Swaps in a minibinder against a hemerythrin-like protein

The target is the hemerythrin-like metal-binding domain protein of Solimonas aquatica.

Target sequence: MLSFIDHYALAVGQGNSRRELIALLKQVSDYERVHRKEEEALMERLQYPGLAAHRQEHDRLMARIAELLLRVRNADEPAVRETEGLLKTSFMEHLAGPDAEFHLFLSQRRGGALRD

Starting binder: SLLEDFLRLFIGAQKLMNLILSASEQLKYAEIYRKAGLEFMADDPEAQKKIEKAFEERRKVLEKQAKEENQ

Backbone model:
């Protein structure tokens, strides 16, 4: 029976995991805030017609991160357990949908108008 | 320049992906960015060379990391 040692190791690991998740969520929030400003500025410079919809998707993503941070800070066990997967899914969906639409616009727009 | 704006965008995306995605997943999205950049700069061979160089360097790092993740 190693239940005491297993219980202690689990409790320590869960505490470290929560601290690590808080740091992760703060870093993701900070990087996303900077990244979206640069992306939206380029979209504005290129007159991307989907800019307003893309900003809304960024707002939703930022709100999701903030919600997860609050829940993890409050030791919400589902959030502690699920945050990494939810972050991954949220970012992969953004990359595959809204970002892919912008990339298609870039390929059709071409920088050649600035080089002609 | 638009090349500099695009490369800065890729760098920002890399920082986010490093926090969230595995190296294998990052390779997939790095390729998407590379293709988008090459088409965006289709009429500028020097810009295309800079894009290819930057992504080749990143690909090498990610491929090494992806092999380590599978061990």

Every structure and binding effect described here is a computed prediction, and nothing has been measured.

1. Q: What does L2I+R8F+Y29W+F40Y do to the starting binder, our first parent? Binder L2 touches target L46, R8 touches E38, Y29 meets M92 and L95, and F40 meets L46, L106 and G111. A: The mutant is predicted to bind far worse and is dropped. The first three positions keep their partners, while Y40 trades target L46 and G111 for L114. Binder E69 also nears the like-charged target D6. Either change could hurt, but no swap is isolated.

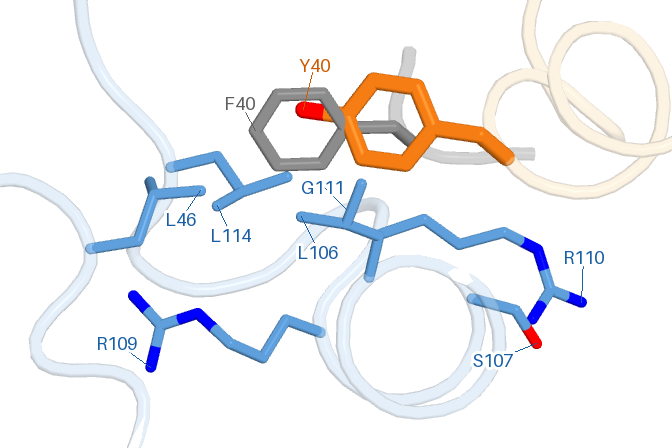
F40Y near target L46, L106 and L114, with the old side chain gray, the new one orange and target residues blue. In every panel, a dashed line is a polar contact in that particular model; the text counts only contacts that most of the models share.

2. Q: In helix 1, binder A13 only grazes target H35. What happens with A13R? A: It is predicted to destabilize the complex greatly, so the parent stays. R13 forms salt bridges with target E32 and D99, hydrogen-bonds to H35 and touches F91, but binder L16 loses target H35. Crowding and the cost of burying a charge may outweigh the new bonds.

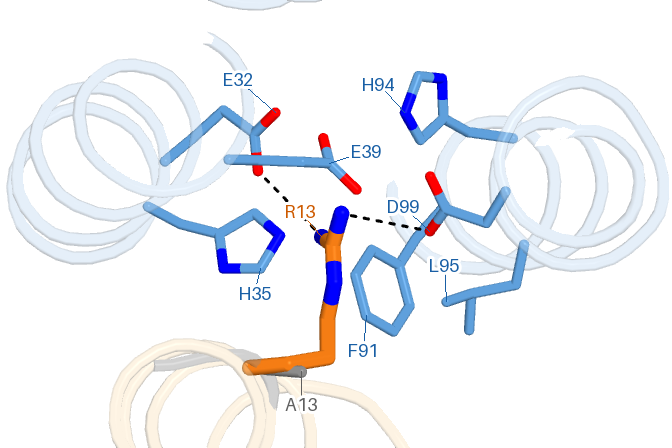
A13R with target E32, H35, F91 and D99.

3. Q: How does Y29F fare, given that this helix 2 tyrosine rests on target M92 and L95? A: Predicted binding is about the same, and the swap is not kept. F29 holds L95 but loses M92, while binder I32 picks up target H103. The hydroxyl seems to add little on this greasy surface.

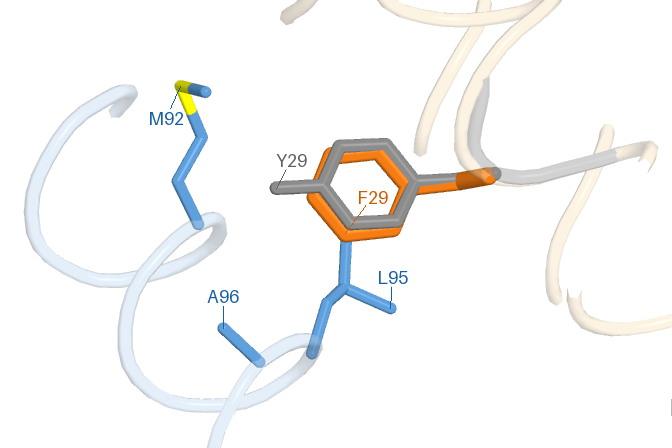
Y29F with target M92, L95 and A96.

4. Q: Binder L9 lies against target H35 and E39. What does the shorter side chain of L9V bring? A: The mutant is predicted to bind better and becomes the parent. V9 touches target E38, E39 and L42, and the backbone of binder A13 now hydrogen-bonds to target H35. The smaller residue probably lets helix 1 settle around that histidine.

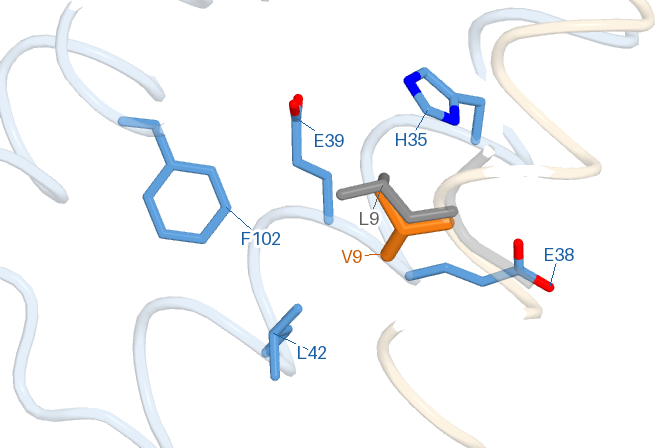
L9V with target H35, E38, E39 and L42.

5. Q: What about D5Y+K15E+N18R+I20G? Binder D5 forms a salt bridge with target R45, K15 leans on Y31, N18 brushes S3 and F4, and I20 sits against V28, K88 and F91. A: Predicted binding is much worse, and the parent stands. The mutant has no reliable placement, so its contacts cannot be read. Removing both a salt bridge and a hydrophobic anchor is a plausible cause.

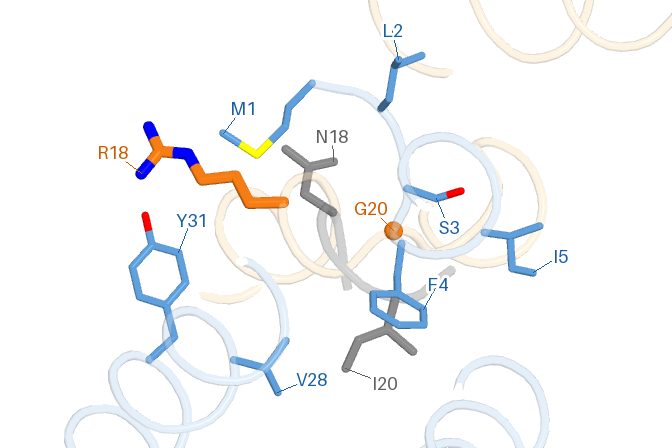
I20G and N18R laid onto the parent's pose, near target S3, F4 and V28.

6. Q: How does I20W+A36Q compare, with binder I20 on target V28, K88 and F91, and A36 on target H103? A: This pair is predicted to destabilize the complex severely and is discarded. Its position on the target is uncertain. Both swaps add bulk where the surfaces already meet, so either might overfill its site.

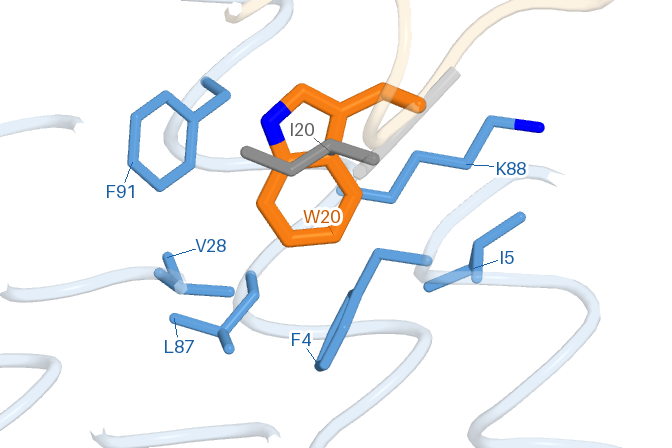
I20W with target V28, L87, K88 and F91.

7. Q: What follows from D5K+L16F+I20G+A30F? Binder D5 pairs with target R45, L16 nestles among V28, Y31, E32, H35 and F91, I20 shares V28 and F91, and A30 has no lasting partner. A: The mutant is predicted to bind far worse and is set aside. Again no trustworthy pose emerges. Lysine could repel target R45, and reshaping two central hydrophobic residues could spoil the fit.

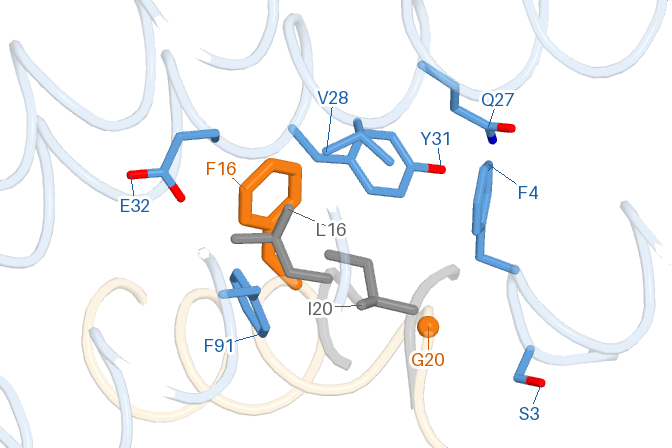
L16F and I20G laid onto the parent's pose, near target V28, Y31 and F91.

8. Q: Binder L2 touches target L46, while M17 makes no consistent contact. What is the effect of L2I+M17E? A: Predicted binding barely changes, so the parent remains. I2 moves to target R45, and E17 reaches target F91. Neither original side chain appears essential, though opposing effects could cancel.

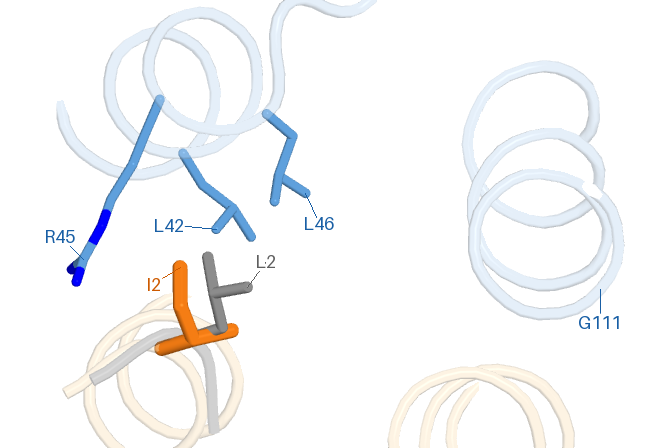
L2I with target L42, R45 and L46.

9. Q: What does Y29F do in the parent carrying V9, where Y29 touches only target L95? A: It is predicted to leave binding much as it is, and is not adopted. F29 spans target M92, L95 and A96, and binder I20 adds target L87. These extra contacts bring no clear benefit, suggesting that either ring serves here.

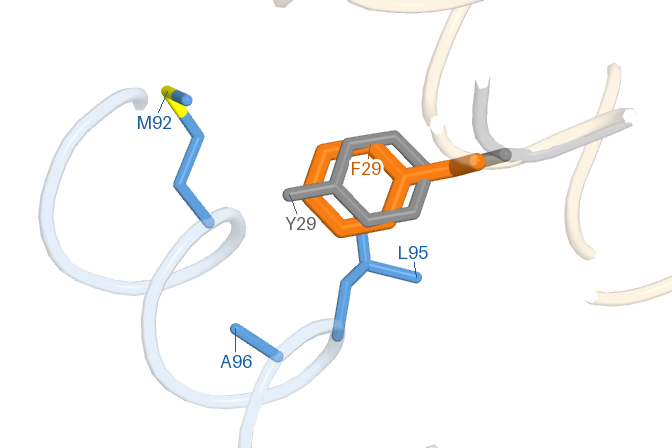
Y29F with target M92, L95 and A96.

10. Q: How does the complex respond to L16F+L21F? Binder L16 contacts target V28, Y31, E32, H35 and F91, and L21, in the loop after helix 1, contacts K88 and M92. A: A large destabilization is predicted, and the mutant is dropped. F16 keeps only target H35 and F91, while F21 leaves K88 and lies on F91, M92 and L95. Rigid rings may fit these sites less closely than leucines, though the two effects cannot be separated.

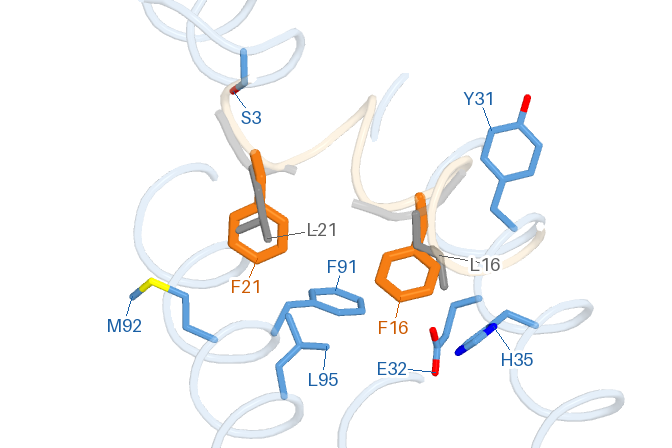
L16F and L21F with target Y31, H35, F91, M92 and L95.

11. Q: Binder I11 has no regular target partner, and I32 rests on target H103. What comes of I11K+I32M? A: The pair is predicted to stabilize the complex, giving a new parent. K11 stays out of contact and M32 keeps H103. Binder I20, E25 and Y29 regain target L87, K88 and M92, respectively, and binder E69 leaves target D6. Flexible methionine may seat helix 2 better, or lysine may suit an exposed position.

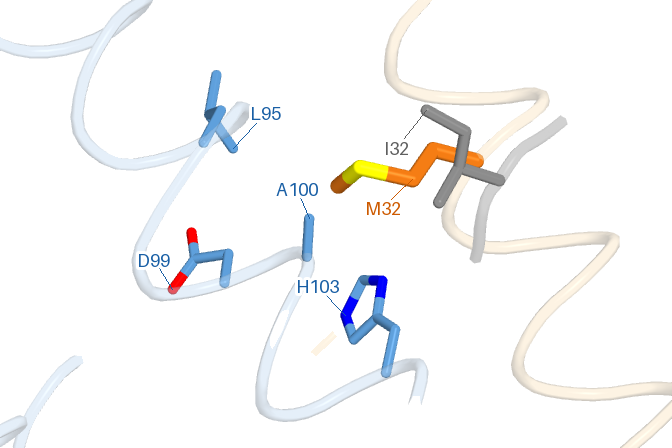
I32M with target L95, D99, A100 and H103.

12. Q: Where does D5E+I20G+Y29D+Y33F lead? Binder D5 pairs with target R45, I20 meets V28, L87, K88 and F91, Y29 covers M92 and L95, and Y33 touches H103. A: The mutant is predicted to bind much worse and is not kept. E5 and F33 retain their partners, but G20 and D29 hardly reach the target. The binder shifts, its L16 losing target V28 and its L21 and E25 losing target K88. Lost hydrophobic packing at 20 and 29 is the likeliest explanation.

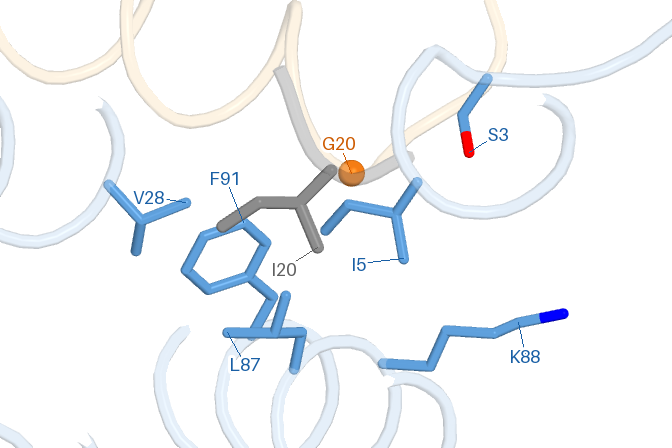
I20G with target V28, L87, K88 and F91.

13. Q: What does F40Y do alone? At the end of helix 2, binder F40 touches target L46, L106 and G111, with a backbone hydrogen bond to G111. A: It is predicted to bind worse, leaving the parent in place. Y40 keeps L46 and L106 and adds R110, but loses G111 and that bond. The hydroxyl may be awkward to fit beside the leucines, which could also explain part of the first mutant's result.

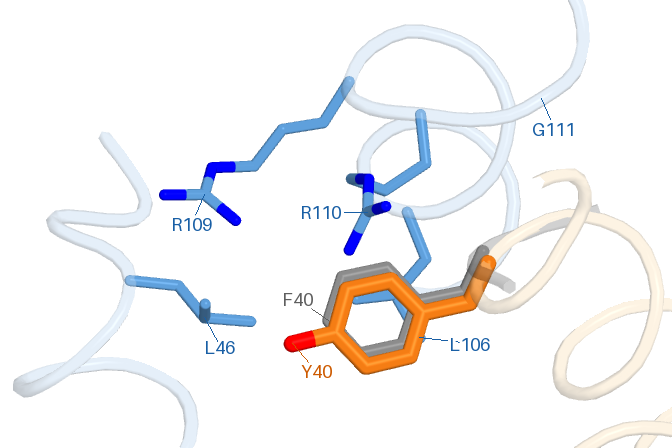
F40Y with target L46, L106, R110 and G111.

14. Q: How does L2N+S24E+Y29F+A54V turn out? Binder L2 touches target R45, L46 and A113, Y29 lies on M92 and L95, and neither S24 nor A54 makes steady contact. A: This mutant is predicted to stabilize the complex and takes over as parent. N2 hydrogen-bonds to target R45, F29 adds A96, and E24 and V54 stay clear of the target. Binder D5 also gains target L42. Since Y29F alone was neutral in earlier parents, the new hydrogen bond is an appealing explanation, but it is not tested separately.

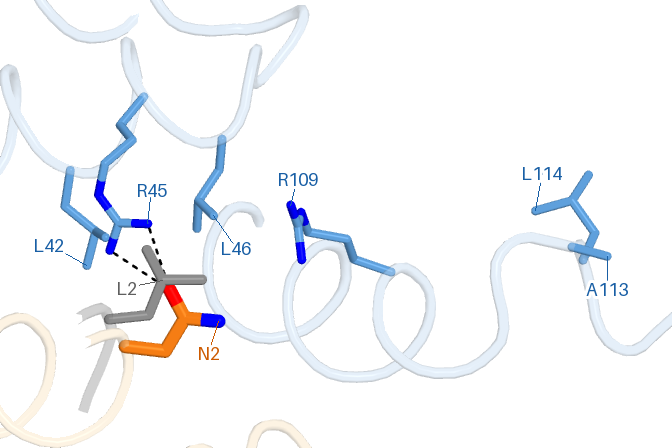
L2N with target L42, R45, L46 and A113.

15. Q: What happens with V9H+D43Y? Binder V9 touches target E39 and L42 and hydrogen-bonds to H35 through its backbone, while D43, in a loop, skims target R110. A: Predicted binding falls sharply, and the parent is retained. No dependable pose is found. Histidine may be too large or polar where valine did better than leucine, though D43Y could contribute.

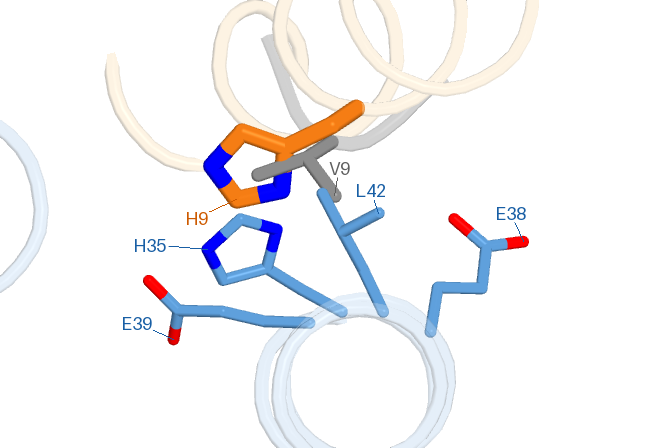
V9H with target H35, E38, E39 and L42.

16. Q: What is the result of N2L+A13H+M32E+A66V? Binder N2 hydrogen-bonds to target R45, the A13 backbone bonds to H35, M32 covers A100 and H103, and A66 has no steady partner. A: The mutant is predicted to bind worse and is dropped. L2 touches target R45 and L46 without the hydrogen bond, E32 loses its contacts and V66 gains none. H13 bonds to target H35 and D99, but binder V9 loses its bond to that histidine. Crowding at 13 would echo A13R, although the losses at 2 and 32 may matter as much.

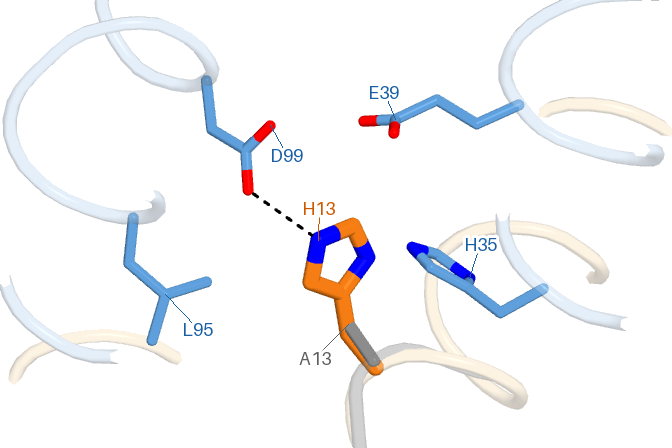
A13H with target H35, E39, L95 and D99.

The best design overall is mutant 14, which carries L2N+L9V+I11K+S24E+Y29F+I32M+A54V. It is predicted to bind far better than the starting binder, with a confidently modelled interface.

Final binder: SNLEDFLRVFKGAQKLMNLILSAEEQLKFAEMYRKAGLEFMADDPEAQKKIEKVFEERRKVLEKQAKEENQ

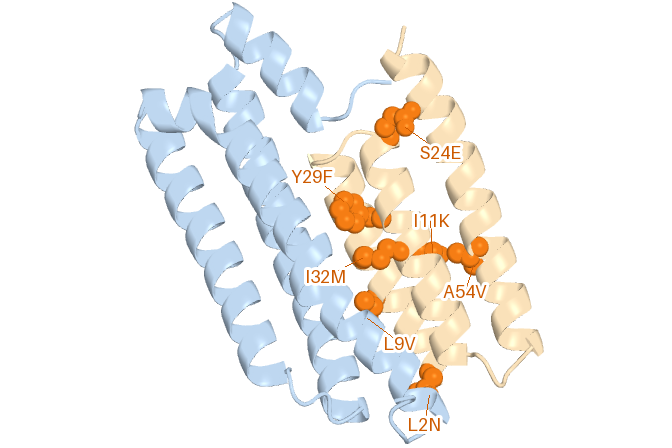
The final complex, with the target pale blue, the binder pale orange and side chains that differ from the start as orange spheres.

The predictions favor a hydrophobic center of moderate size, with binder L16, L19, I20 and L21 covering target V28, Y31, L87, K88, F91 and M92. Near target H35, they favor small residues, V9 and A13, whose backbones hydrogen-bond to it. Helix 2 does well with phenylalanine or tyrosine at 29 over target M92 and L95, with M32, Y33 and A36 around target H103, and with F40 against target L46 and L106. Polar partners complete the modelled interface: binder N2 and D5 for target R45, binder E25 for target K88, and binder E39 for target R110.

The clearest things to avoid are arginine at 13 and tyrosine at 40, each predicted to weaken binding alone. Mutants with glycine or tryptophan at 20, phenylalanine at 16 or 21, histidine at 9 or 13, or acids at 29 or 32 also fare poorly, though always alongside other swaps.